# Substitutions in a minibinder against a HicA family toxin

The binder covered a strand surface of its target, a HicA family toxin from a type II toxin-antitoxin system, along with an adjoining helix and nearby loops. Aromatic and small side chains lay across this patch, with arginines and lysines around it. The 93-residue minibinder met it with helices 1 and 4.

Target sequence: MTQQEKLRRRLEQTPKTIRFEDIDRLLKAHGFQVRQPRSGSSHHFYKRGRIAVSVPRRRPYVLPIYVKLVLEAIDRAEKEANDD

Starting binder: HKQKEEREEELWELEVFLKQLFKAVEKNGSKKAQNKFKKKAKKLKKIFKDAHSSPSESEFRKAVRELARVLREVGLDDLIEDLEDFFEDFLNQ

Predicted structure:
Amino acid sequence: MTQQEKLRRRLEQTPKTIRFEDIDRLLKAHGFQVRQPRSGSSHHFYKRGRIAVSVPRRRPYVLPIYVKLVLEAIDRAEKEANDD
Amino acid sequence: HKQKEEREEELWELEVFLKQLFKAVEKNGSKKAQNKFKKKAKKLKKIFKDAHSSPSESEFRKAVRELARVLREVGLDDLIEDLEDFFEDFLNQ
């Protein structure tokens, strides 16, 4: 099992203990480009084609709703790659 | 003075974030709460679009507080901090 597959499984199984850095790494590994926030904003915006997700960098852990949104974005990105 | 392209990107970021908040309201709130969120989010987007030389900081803050109130009504209090942070950074640009 790859490091990416292990990390994705953690997002699925323990969404309350996911660090922002792990989300950033996983999204980049799936081809998302991040736009750095201006002037110290906590919100990082990830985009791949028409798929976008905003993730605030806060607390030791990211809120579970953003973890779920990240998983949905990655799932959509994988389905687009497989369907072509 | 911001460039047109920077304003369009900021609007896109706002729309992405508001859409994410609405997904949470859709899952956790009544149809009435969903419609209230849509109304308040539309007002906030209009204030942002019209604010090239920003009419007032208090107008922005009031609109953000109204949207936060909807989040609280549906039990999404954890998202209020993220909403306020988004707009504080935005106002400080």

None of these binders was made or assayed, and all structures and effects on binding are computed predictions. Each mutant was built from and compared with the reference, the best design up to that point, beginning with the starting binder. All substitutions were in the binder.

## Asp82 to Pro

Asp82, in helix 4, lay against target Pro56 and Tyr66, hydrogen bonding to Tyr66 and, through its backbone, to target His43. The mutant was inferior by the score. Proline kept the backbone bond and touched target Leu63 and Tyr66, but the hydrogen bond to Tyr66 disappeared. That loss, or proline's poor fit in a helix, may have been responsible.

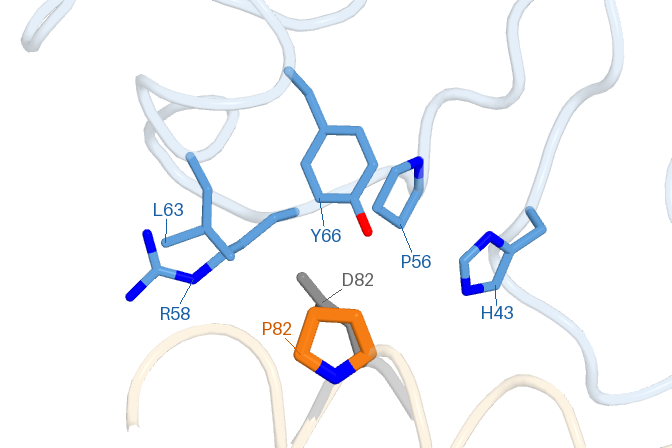
Asp82 to Pro, with the old side chain gray, the new one orange, and target His43, Pro56, Leu63 and Tyr66 blue. Here and below, any dashes link polar atoms that lie close in one sampled model; only those that persist from model to model count as bonds in the text.

## Val16 to Ile, Asp82 to Glu and Phe86 to Ser

Val16, in helix 1, rested on target Phe45 and Ala52. From helix 4, Asp82 bonded to target His43 and Tyr66, while Phe86 leaned on that histidine. By the score, the combination was far inferior. It could not be placed reliably on the target, so crowding by the larger side chains and loss of the aromatic ring remained untested explanations.

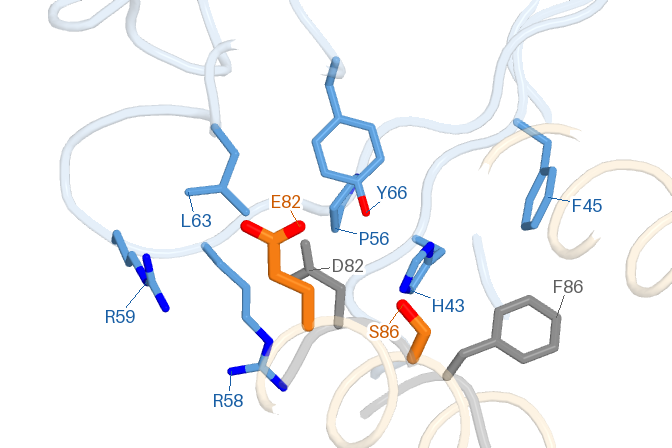
Asp82 to Glu and Phe86 to Ser, overlaid on the reference pose near target His43, Phe45 and Tyr66.

## Asp82 to Asn

An amide replaced the carboxylate of Asp82, beside target His43, Pro56 and Tyr66. This mutant proved far inferior by the score. Asparagine still touched Pro56 and hydrogen bonded to Tyr66, but lost the packing against that tyrosine and the backbone bond to His43. Since the two side chains are similar in shape, negative charge probably mattered on this basic surface.

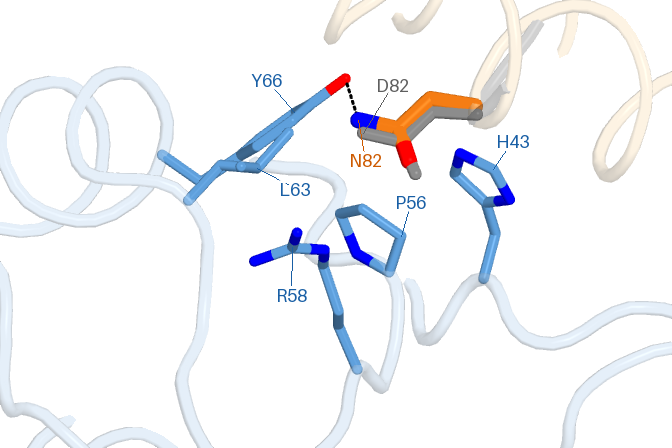
Asp82 to Asn among target His43, Pro56, Arg58 and Tyr66.

## Glu9 to Arg, Glu13 to Asp and Leu79 to Lys

In helix 1, Glu9 formed a salt bridge with target Arg35, and Glu13 with both Arg35 and Arg38. Leu79, in helix 4, covered target Ile65 and Tyr66. The result was far inferior by the score, and no dependable pose emerged. Charge repulsion at Arg35 and a lysine on a hydrophobic patch were plausible causes, though neither was isolated.

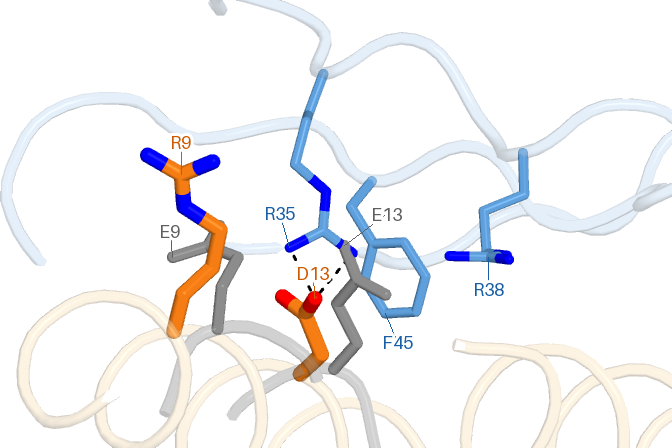
Glu13 to Asp and Glu9 to Arg, with target Arg35, Arg38 and Phe45.

## Glu9 to Ser, Asp82 to Gly and Gln93 to Phe

Glu9 had paired with target Arg35, Asp82 had bonded to target His43 and Tyr66, and the terminal Gln93 had touched target Arg38. The score marked this mutant as inferior. Ser9 hydrogen bonded to Arg35, Gly82 retained only the backbone bond to His43, and Phe93 found no lasting partner. Removing two acidic side chains from the interface probably contributed.

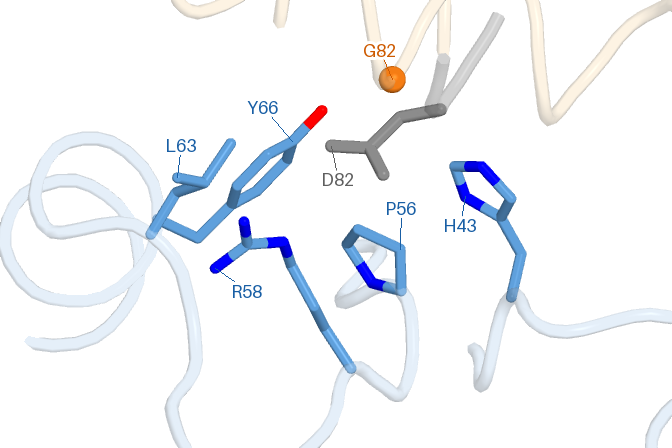
Asp82 to Gly beside target His43, Pro56 and Tyr66.

## Glu6 to Asn

Glu6 sat early in helix 1, without a consistent target contact. The mutant was about level with the reference by the score and was not kept. Asparagine likewise engaged nothing steadily, suggesting that the position lay outside the working interface.

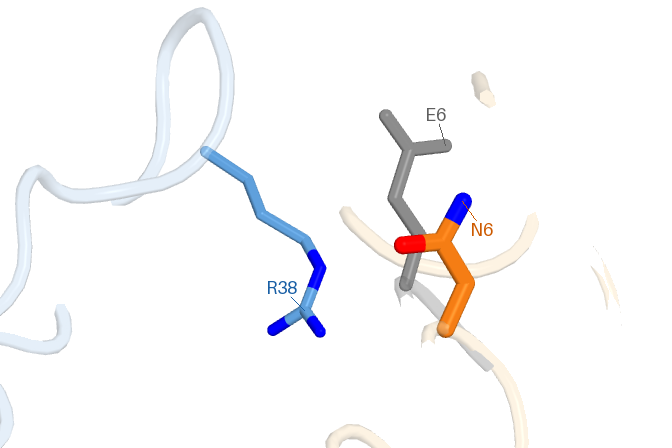
Glu6 to Asn, shown with target Arg38.

## Val16 to Trp

Val16 lay against Phe45 and Ala52 on the target's strands. With tryptophan there, the design was far inferior by the score. No trustworthy bound arrangement was found. The indole ring was probably too bulky for a place where helix 1 ran close to the sheet.

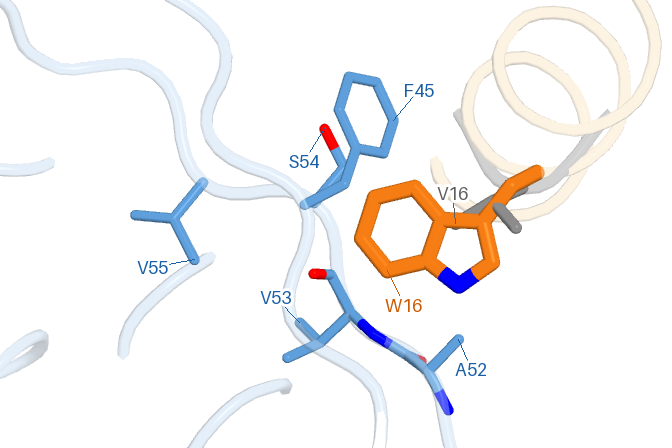
Val16 to Trp, superimposed on the reference pose by target Phe45, Ala52 and Val53.

## Glu10 to Asp, Phe17 to Leu and Gln20 to Ser

Along helix 1, Glu10 paired with target Arg38 and Phe17 touched target His43. Gln20 rested on target Val53 and Leu69 and hydrogen bonded to the backbone of target Ser54. This mutant came out inferior by the score. Asp10 preserved the salt bridge, but Leu17 and Ser20 only grazed the target. The smaller side chains may have left the middle of the interface underfilled.

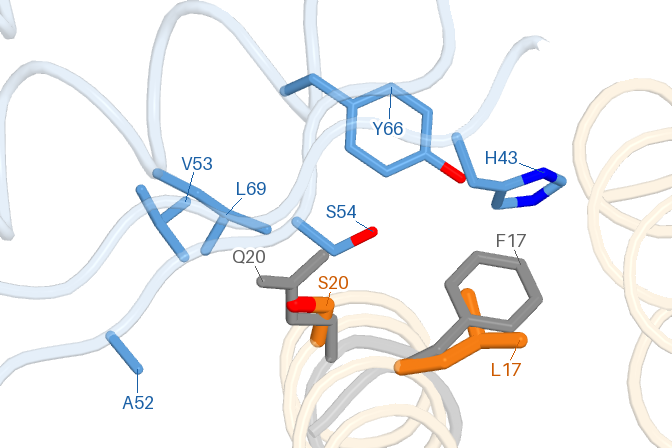
Gln20 to Ser and Phe17 to Leu, with target His43, Val53, Ser54 and Leu69.

## Asp82 to Leu

Leucine took the place of Asp82, the hydrogen bond partner of target Tyr66 and His43. By the score it was far inferior, and its pose was uncertain. A larger, nonpolar side chain could not reproduce the carboxylate's interactions and may also have crowded the site.

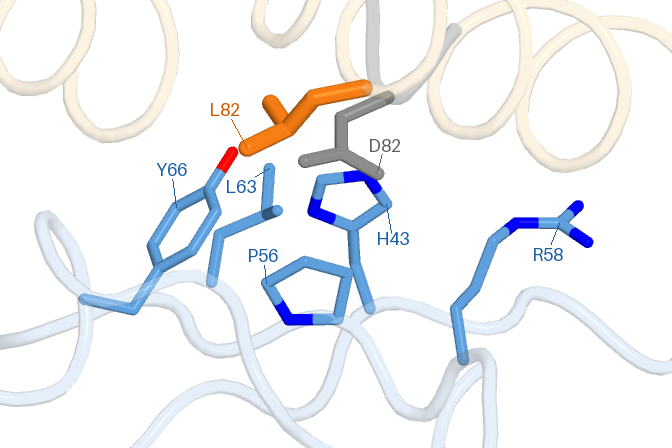
Asp82 to Leu, overlaid on the reference pose among target His43, Pro56, Arg58 and Tyr66.

## Glu13 to Trp

Glu13 formed salt bridges with target Arg35 and Arg38 and touched target Phe45. The score was essentially unchanged, and the reference stayed. Tryptophan gave up both bridges and spread over target Phe45, Tyr46, Lys47 and Ala52, while binder Val16 lost its contact with Phe45. The new packing apparently offset the losses.

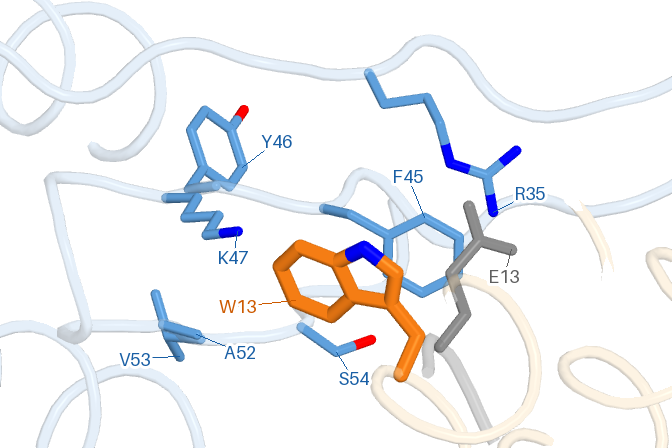
Glu13 to Trp near target Arg35, Phe45, Tyr46, Lys47 and Ala52.

## Glu9 to Asp, Phe17 to Met and Gln20 to Lys

Glu9 had paired with target Arg35, Phe17 had met target His43, and Gln20 had bonded to the target backbone at Ser54. Together the substitutions were far inferior by the score, leaving no reliable pose to inspect. A long, positive lysine may have suited the Ser54 site poorly, but its effect could not be separated from the others.

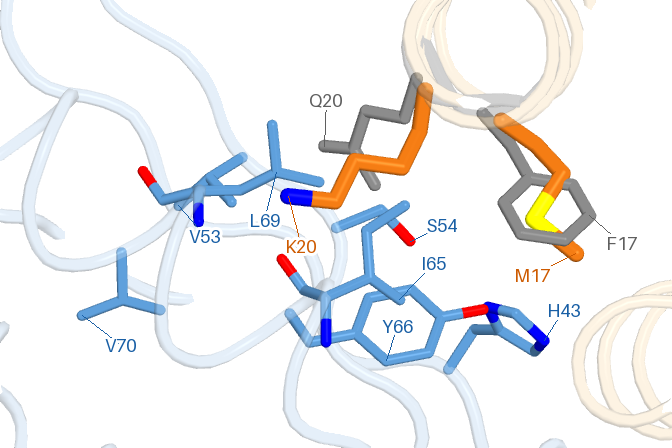
Gln20 to Lys and Phe17 to Met, placed on the reference pose near target His43, Ser54 and Leu69.

## Glu6 to Gln

Glu6, which had no regular partner on the target, was exchanged for its neutral amide. Mutant and reference were comparable by the score, so glutamate remained. Gln6 only brushed target Arg38, again suggesting that charge at this position mattered little.

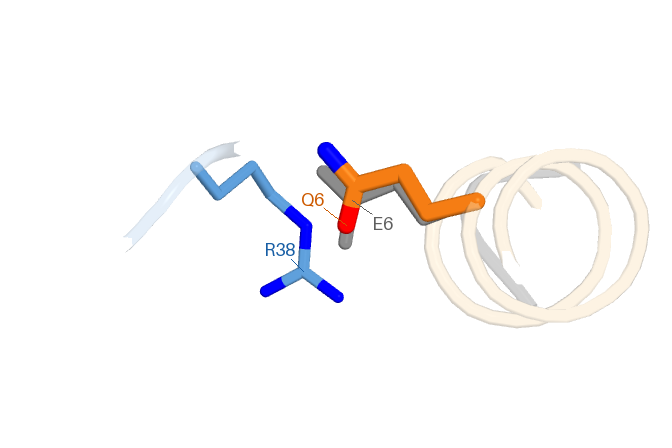
Glu6 to Gln, shown with target Arg38.

## Gln20 to Asp

Gln20 lay against target Val53 and Leu69, with a hydrogen bond to the backbone of target Ser54. The mutant was far superior by the score and became the reference.

Aspartate kept those contacts and also bonded to the Ser54 side chain. Nearby, binder Phe17 gained packing against target Phe45, binder Lys19 bonded to the backbone of target Ala52, and binder Lys23 reached target Leu69. Binder Asp85 and Gln93 lost their respective holds on target Ser42 and Arg38. The short hydrogen bond acceptor probably let helix 1 settle more snugly on the strand.

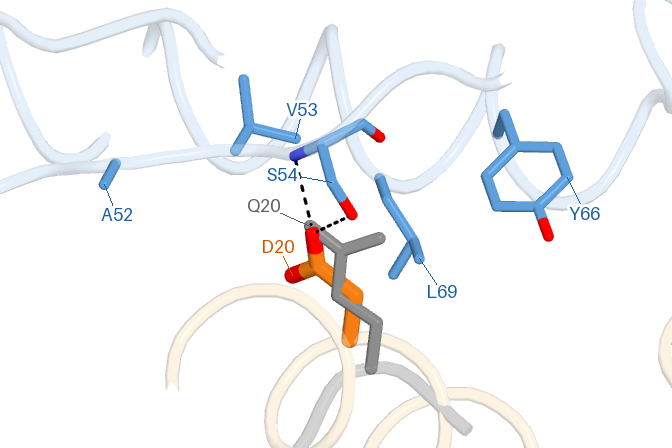
Gln20 to Asp beside target Ala52, Val53, Ser54 and Leu69.

## Phe17 to Met, Leu21 to Ile and Leu79 to Gln

In the new reference, Phe17 touched target His43 and Phe45, Leu21 skimmed target Tyr66, and Leu79 covered target Ile65 and Tyr66. The score showed the mutant to be far inferior. Met17 and Ile21 kept similar contacts, whereas Gln79 scarcely reached its patch, and binder Ala24 came away from Ile65. Lost hydrophobic cover on the target helix seemed the likeliest cause, although position 79 was not changed alone.

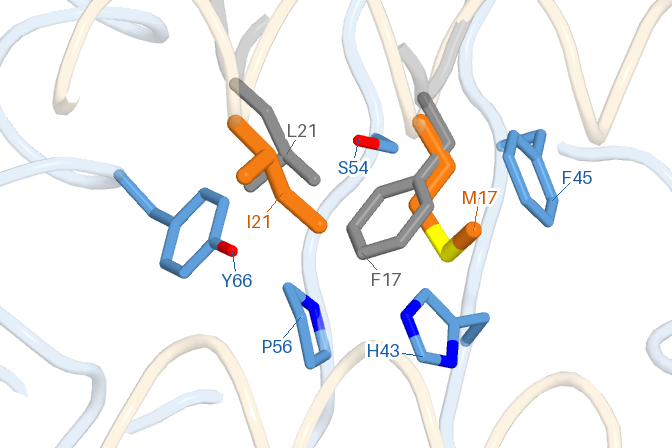
Phe17 to Met and Leu21 to Ile, with target His43, Phe45 and Tyr66.

## Phe17 to Gln, Asp82 to Val and Gln93 to Glu

Phe17 rested on target His43 and Phe45, and Gln93 lightly touched target Arg38. Asp82, besides its hydrogen bonds, had a salt bridge to target Arg58 in this reference. The combination was inferior by the score. Gln17 hydrogen bonded to target His43, Ser54 and Tyr66, Val82 kept only packing on target Pro56 and Tyr66, and Glu93 had no stable contact. Binder Asp78 and Glu81 also let go of Arg58. The new bonds apparently did not repay these losses.

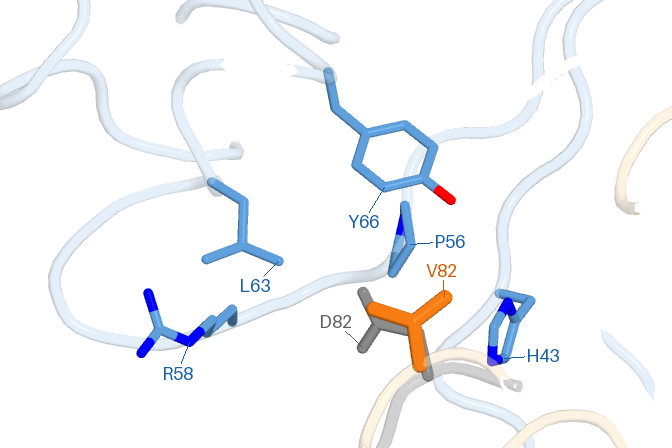
Asp82 to Val among target His43, Pro56, Arg58 and Tyr66.

## Val16 to Met, Lys27 to Ile and Asp89 to Glu

Val16 sat on target Phe45, Ala52 and Val53. Lys27, further along helix 1, touched target Lys68 and paired with target Glu72, while Asp89 in helix 4 bonded to target Ser41. By the score, this mutant was far inferior. Met16 lost Val53, Ile27 lost the salt bridge, and binder Lys19 no longer bonded to Ala52. Glu89 added a salt bridge to target Arg38 and a bond to the backbone of target Ser42, so disruption along helix 1 may have outweighed those gains.

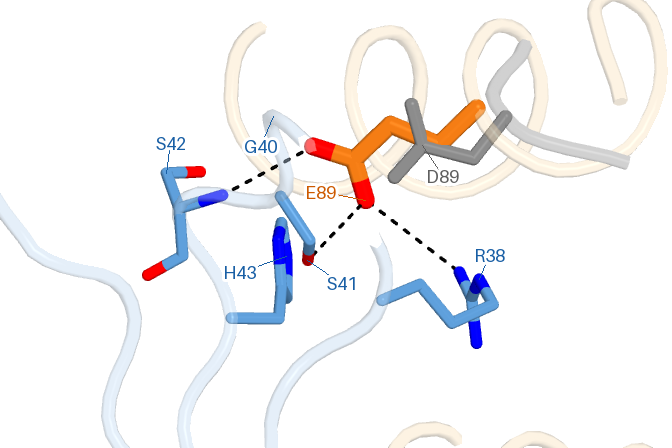
Asp89 to Glu near target Arg38, Ser41 and Ser42.

## Glu9 to Asp, Phe86 to Leu and Asp89 to Ile

Glu9 paired with target Arg35, Phe86 lay on target His43 and Phe45, and Asp89 hydrogen bonded to target Ser41. The mutant was superior by the score, and all three substitutions were kept. Asp9 and Leu86 held the same partners as before. Ile89 traded the hydrogen bond for packing along the target loop at Arg38, Gly40 and Ser41. That broader contact may have helped, but no substitution could be credited individually.

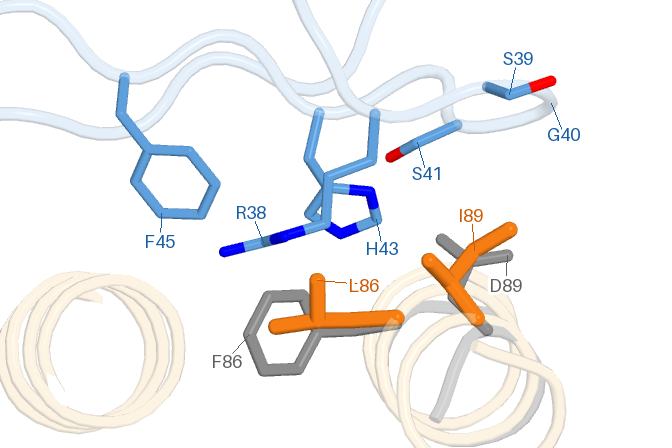
Asp89 to Ile and Phe86 to Leu, with target Arg38, Gly40, Ser41, His43 and Phe45.

## The design with Asp9, Asp20, Leu86 and Ile89

The best design combined Gln20 to Asp with Glu9 to Asp, Phe86 to Leu and Asp89 to Ile. It was far superior to the starting binder by the score, and its interface was predicted with confidence.

Final binder: HKQKEEREDELWELEVFLKDLFKAVEKNGSKKAQNKFKKKAKKLKKIFKDAHSSPSESEFRKAVRELARVLREVGLDDLIEDLEDLFEIFLNQ

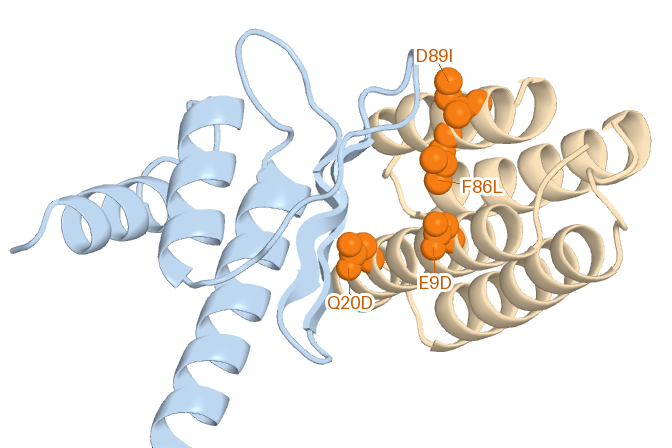
The whole final complex, with the target pale blue, the binder pale orange and the substituted side chains as orange spheres.

The predictions favored aspartate at two binder positions: 20, bonding to the backbone and side chain of target Ser54, and 82, engaging target His43, Arg58 and Tyr66. Every mutant that replaced Asp82 was inferior, even the one carrying asparagine.

Around these, the favored design placed hydrophobic side chains: Trp12, a compact Val16, Phe17 and Leu86 on the target's strands, Leu79 over target Ile65 and Tyr66, and Ile89 against the loop. Acids at binder positions 9, 10 and 13 met target Arg35 and Arg38, although tryptophan served about equally at 13, and position 6 tolerated either amide.

The predictions argued against great bulk at position 16 and, on the less direct evidence of combined substitutions, against polar residues at 79, lysine or serine at 20, and positive charge facing target Arg35.